# Minibinder substitutions against an alphaproteobacterial EVE domain-containing protein

Target sequence: MNYWLIKSEPFKWSWDDHKKKKVEHWDGVRNYQASNNMKAMEIGDLAFFYHSNEGKEIVGIVQCVSGYYPDPSDAKERFGMVNFKAICDMPNPVTLADIKATKSLQEMALIKQMRLSVGPVRQKEWDTICKMGELSPSALDKAVKEHQKTSNDIGKK

Starting binder: GEEELEEYLDENPKSNEIESDYLLKQIETGGLIKDLTVEEFEKMSLKEQNKIIQDFVDNNPDEILEYVKKKVAQ

All structures and binding effects described here are computational predictions, not experimental measurements.

## S15D/S20I

The starting binder is the first reference. In its helix 2, S15 grazes target E9, while S20 rests against target Y32 and F79 and hydrogen-bonds to R78 and, backbone to backbone, to R30.

The prediction for S15D/S20I: probably a worse binder, so it is dropped. The mutant cannot be placed reliably on the target. Aspartate might repel E9 and isoleucine lacks serine's hydroxyl, but their effects cannot be separated.

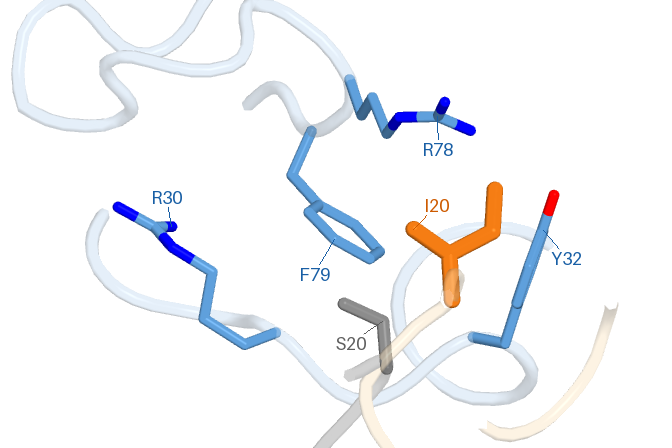
S20I near target R30, Y32, R78 and F79, with the old side chain gray, the new one orange and target residues blue. The close-ups each come from a single predicted structure, whose polar contacts are dashed; the text follows the consensus of the predictions, so the two can differ.

## N50Q

Binder N50, in helix 4, lies against target Q33 and hydrogen-bonds to both Q33 and N36.

In the presence of N50Q, predicted binding appears diminished, and N50 stays. No dependable binding geometry emerges. The longer side chain may carry the amide past N36.

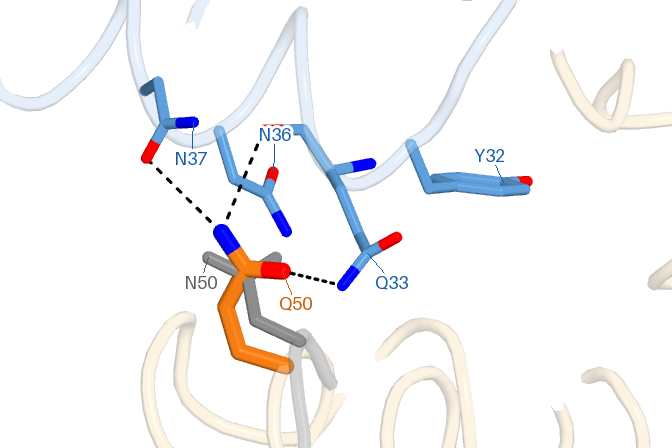
N50Q with target Y32, Q33, N36 and N37.

## V68I

Binder V68, further along helix 4, has no persistent contact with the target.

Following V68I, the binder is predicted to bind about as strongly as before, and the reference is unchanged. Isoleucine also stays clear of the target, which probably explains the lack of effect.

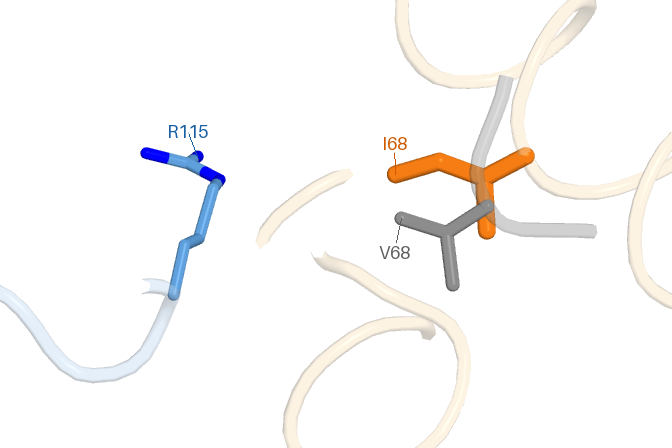
V68I with target R115.

## L46K

Binder L46, in helix 4, leans on target N36 and K39.

In the modelled complex, the L46K variant binds about as favorably as the reference and is not adopted. Lysine keeps only the N36 contact. Binder E42 gains a hydrogen bond to target Y32 and a salt bridge to R78, while binder S20 loses its bond to R78. These changes may roughly cancel.

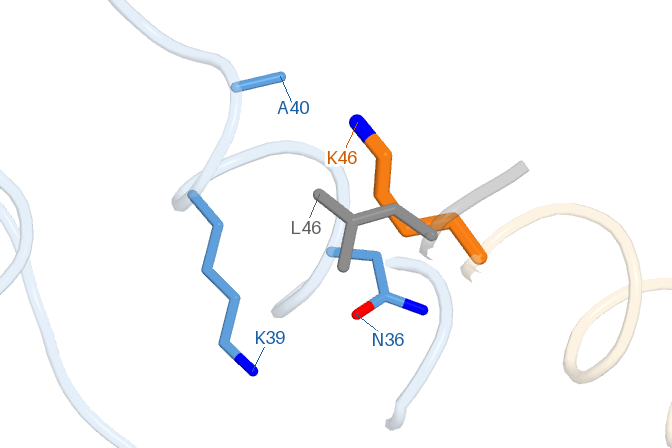
L46K with target N36, K39 and A40.

## S20F

This substitution replaces the binder serine that touches target R30, Y32, R78 and F79.

The prediction for S20F: probably a neutral change, so S20 stays. Of those partners, phenylalanine keeps only Y32, and the binder repositions. Binder E6 gains hydrogen bonds to the backbone of target M114 and R115, while binder E17 leaves target N31 and S117. The rearrangement may compensate for the bulky ring.

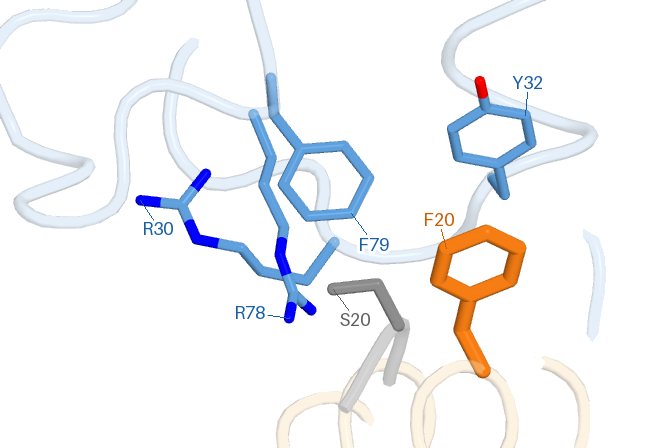
S20F with target R30, Y32, R78 and F79.

## D10E

Binder D10, in helix 1, forms a salt bridge with target K100 and touches M114.

In the presence of D10E, predicted binding appears greatly enhanced, and this mutant becomes the reference. Glutamate keeps M114 but not the salt bridge. The binder settles differently: its E6 reaches target Q113 and the M114 and R115 backbone, and its E17 releases target N31 and S117. Much the same exchange accompanies the neutral S20F, so these contacts do not explain the size of the gain.

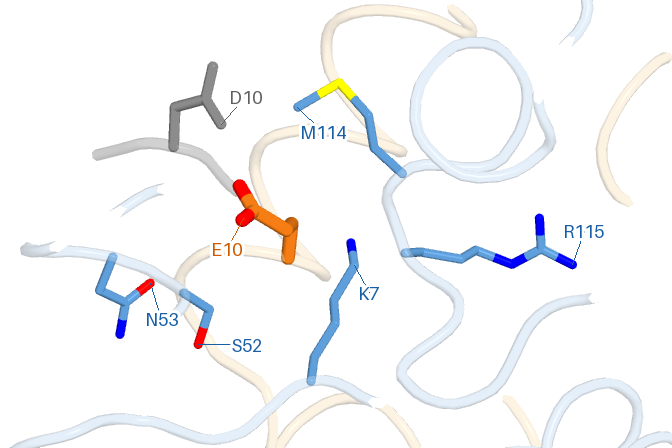
D10E, with the old binder overlaid on the new pose, near target K7, S52, N53, M114 and R115.

## N16Q/Q54E

In the new reference, N16 in helix 2 touches and hydrogen-bonds to target N31. Binder Q54, in helix 4, hydrogen-bonds to target Q33 and Q113.

Following N16Q/Q54E, the binder is predicted to bind more strongly, and both substitutions are carried forward. Q16 touches N31 without the hydrogen bond, and E54 bonds only to Q33. Binder E19 picks up a hydrogen bond to N31 and contact with target R115. Added negative charge may suit this basic surface, but neither substitution can be credited alone.

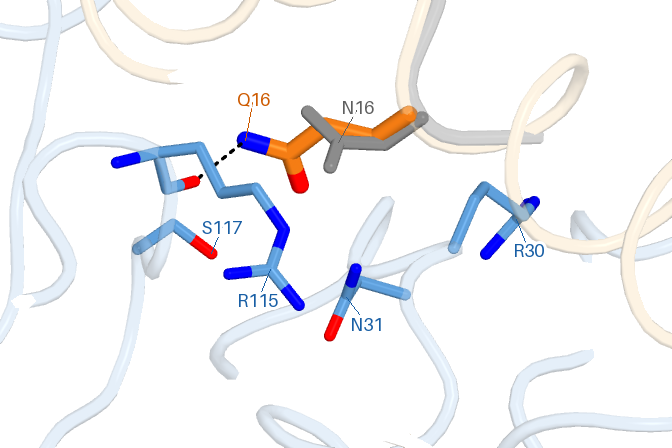
N16Q with target R30, N31, R115 and S117.

## E7V/N50L

Binder E7, in helix 1, only brushes target M114. Binder N50 meets target Q33 and hydrogen-bonds to N36.

In the modelled complex, the E7V/N50L variant binds far less favorably than the reference and is discarded. Valine makes fuller contact with M114, while leucine keeps Q33 but cannot bond to N36. Together with N50Q, this suggests that position 50 needs a short polar side chain, though E7V may contribute.

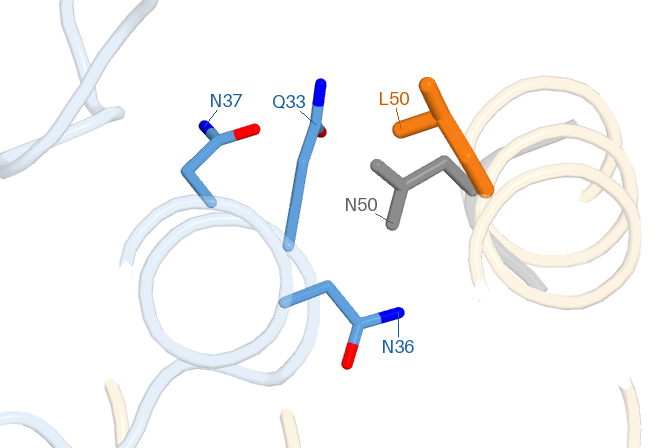
N50L with target Q33, N36 and N37.

## E10S/I53Q

Binder E10 lies against target M114, and binder I53, in helix 4, nestles against target Y32 and Q33.

The prediction for E10S/I53Q: probably a much worse binder, and the reference stands. Serine still touches M114. Glutamine keeps Y32 and hydrogen-bonds to the Q33 backbone, while binder E19 loses its bond to target N31. Removing the acid at 10, making the hydrophobic contact at 53 polar, or both could be responsible.

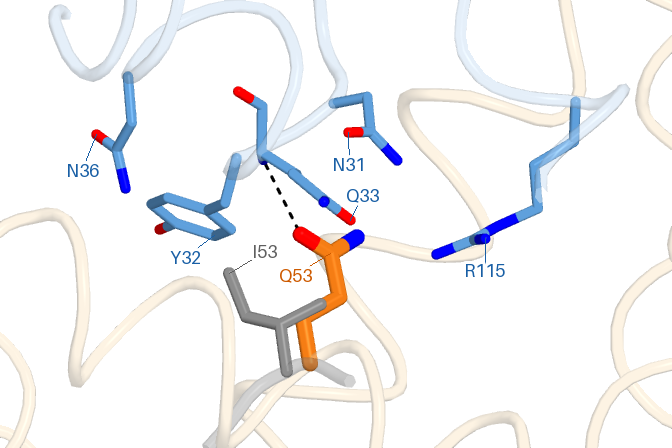
I53Q with target N31, Y32, Q33, N36 and R115.

## E19F

Binder E19, in helix 2, hydrogen-bonds to target N31 and lies against R115, forming a salt bridge.

In the presence of E19F, predicted binding appears enhanced, giving a new reference. The ring only skims N31 and R115. Binder E10 gains a salt bridge to target K7, and binder Q16 and E54 gain hydrogen bonds to target N31 and Q113, respectively. Binder L46 loses touch with target A40. The benefit seems indirect, perhaps partly because N31 is freed to bond with Q16.

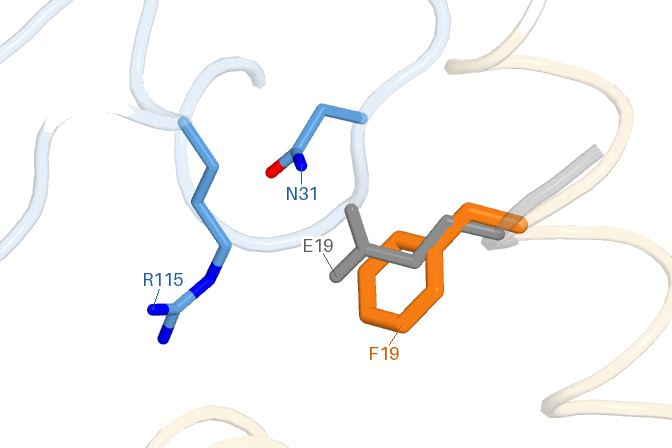
E19F with target N31 and R115.

## E54Y

Binder E54 now hydrogen-bonds to both target Q33 and Q113.

Following E54Y, the binder is predicted to bind more weakly, so E54 stays. Tyrosine touches and bonds to Q113 but loses Q33. Glutamine and glutamate can each bridge the two target residues, which the rigid ring apparently cannot.

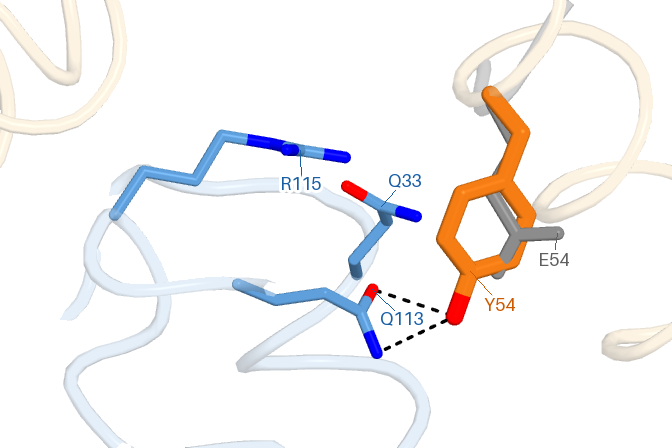
E54Y with target Q33, Q113 and R115.

## L24F

Binder L24, in helix 2, sits against target Y32 and R78.

In the modelled complex, the L24F variant binds less favorably than the reference and is set aside. Phenylalanine keeps both partners, and binder L46, N50 and E54 add contacts with target A40, N37 and Q113, respectively. The contacts do not account for the decline.

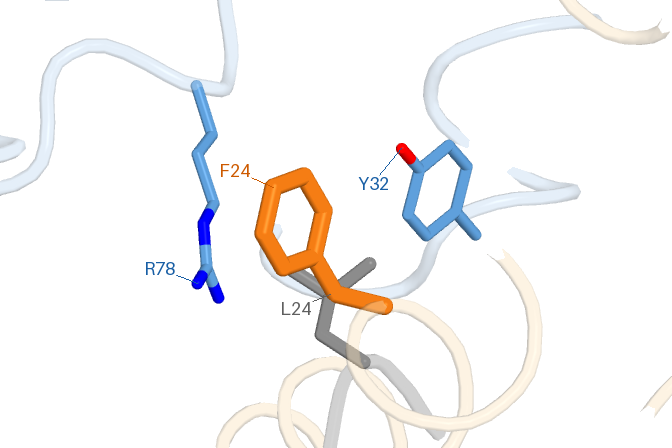
L24F with target Y32 and R78.

## E10L/D21S

Binder E10 pairs with target K7 and touches M114. Binder D21, in helix 2, forms salt bridges with target K76 and R78.

The prediction for E10L/D21S: probably a much worse binder, and neither substitution is kept. Leucine retains only M114, and serine only a hydrogen bond to R78. Binder E17 also loses its salt bridge to target K76, and binder F41 leaves target Y32. Lost charge pairing is the likely cause, though each site's share is unknown.

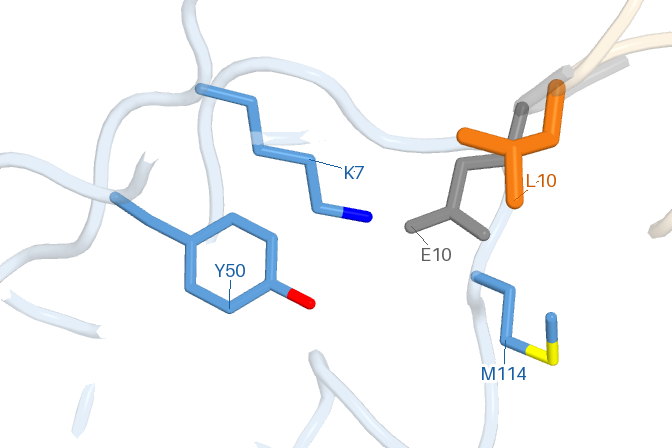
E10L with target K7, Y50 and M114.

## S20R/L23I

Binder S20 hydrogen-bonds to the backbone of target R30 and touches Y32 and F79. Binder L23, also in helix 2, rests on Y32.

In the presence of S20R/L23I, predicted binding appears greatly diminished, leaving the reference in place. Arginine keeps Y32 and F79 but brings positive charge close to target R30 and K76, and isoleucine scarcely reaches Y32. Binder E17 switches its salt bridge from K76 to R30, and binder D21 loses R78. Repulsion and looser packing may both contribute.

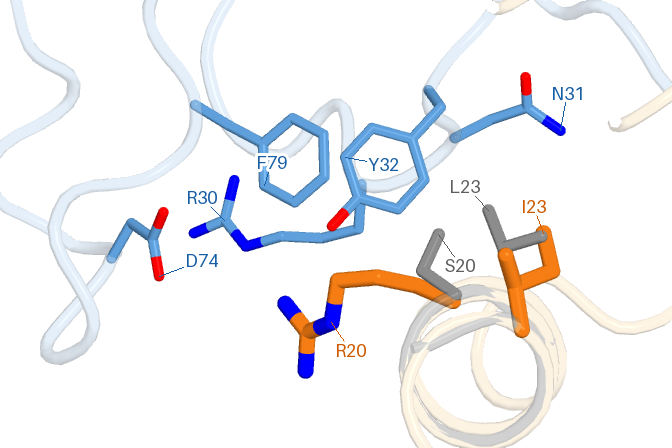
S20R/L23I with target R30, N31, Y32, D74 and F79.

## Q16H/L46V

Binder Q16 touches target R30 and hydrogen-bonds to N31 and the R115 backbone. Binder L46 contacts target N36 and K39.

Following Q16H/L46V, the binder is predicted to bind more weakly, and the pair is dropped. Histidine keeps the N31 bond and touches N31 and R115, but loses R30 and the backbone bond. Valine keeps both of leucine's partners. That points tentatively to position 16, although the smaller valine could also matter.

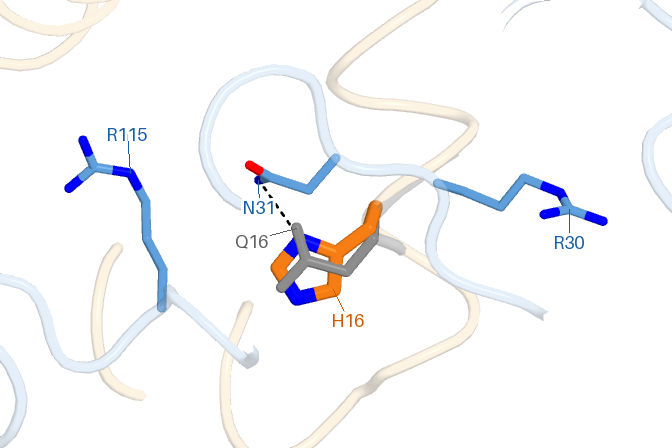
Q16H with target R30, N31 and R115.

## L46E

Here glutamate replaces the binder leucine lying against target N36 and K39.

In the modelled complex, the L46E variant binds far less favorably than the reference, so L46 stays. Glutamate touches both residues but forms no salt bridge with K39. The binder moves, gaining contacts with target N53, R115 and F79, while its E6, E7 and E10 lose contacts with target R115, M114 and K7, respectively. Since lysine is tolerated on the starting binder, the problem may be negative charge or a shorter nonpolar stretch, rather than charge as such.

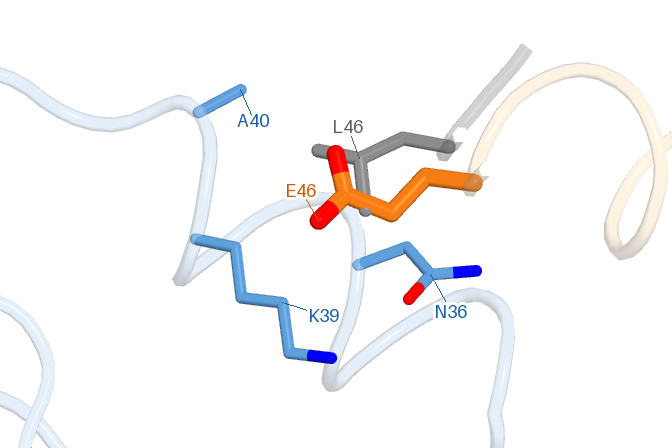
L46E with target N36, K39 and A40.

## Best design

The best design carries D10E/N16Q/E19F/Q54E. It is predicted to bind far better than the starting binder, with a confidently modelled interface.

Final binder: GEEELEEYLEENPKSQEIFSDYLLKQIETGGLIKDLTVEEFEKMSLKEQNKIIEDFVDNNPDEILEYVKKKVAQ

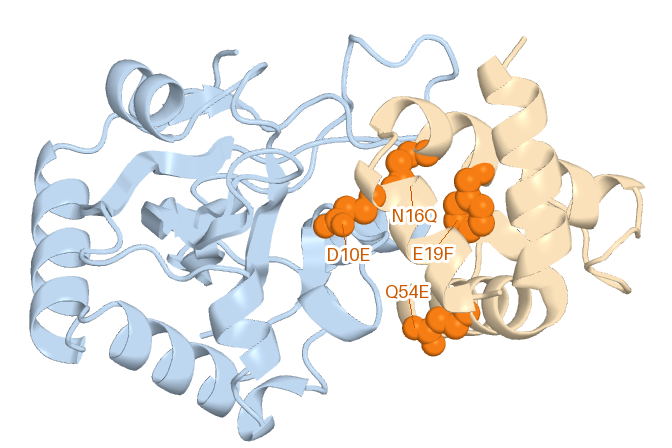
The final complex, with the target pale blue, the binder pale orange and side chains that differ from the start as orange spheres.

## What the predictions favor

The predictions favor hydrophobic cover for target Y32, supplied by binder L23, L24, F41 and I53. Leucine is preferred to phenylalanine at 24, and leucine suits position 46, beside target N36 and K39.

Nearby basic residues favor acidic partners: binder E6 with target R115, E10 with K7, and E17 and D21 with K76, with D21 also reaching R78. Glutamate rather than aspartate at 10 gives the largest predicted gain. Position 19 is an exception, where phenylalanine does better despite giving up a salt bridge.

The polar contacts appear to need the right reach: glutamine at binder position 16 for target N31 and the R115 backbone, serine at 20 for the R30 backbone, asparagine at 50 for N36, and glutamate at 54 for Q33 and Q113.

The predictions argue against glutamate at 46, glutamine at 50 and tyrosine at 54. Paired substitutions suggest, less firmly, avoiding positive charge at 20, leucine at 50, a polar residue at 53 and loss of the acids at 10 and 21.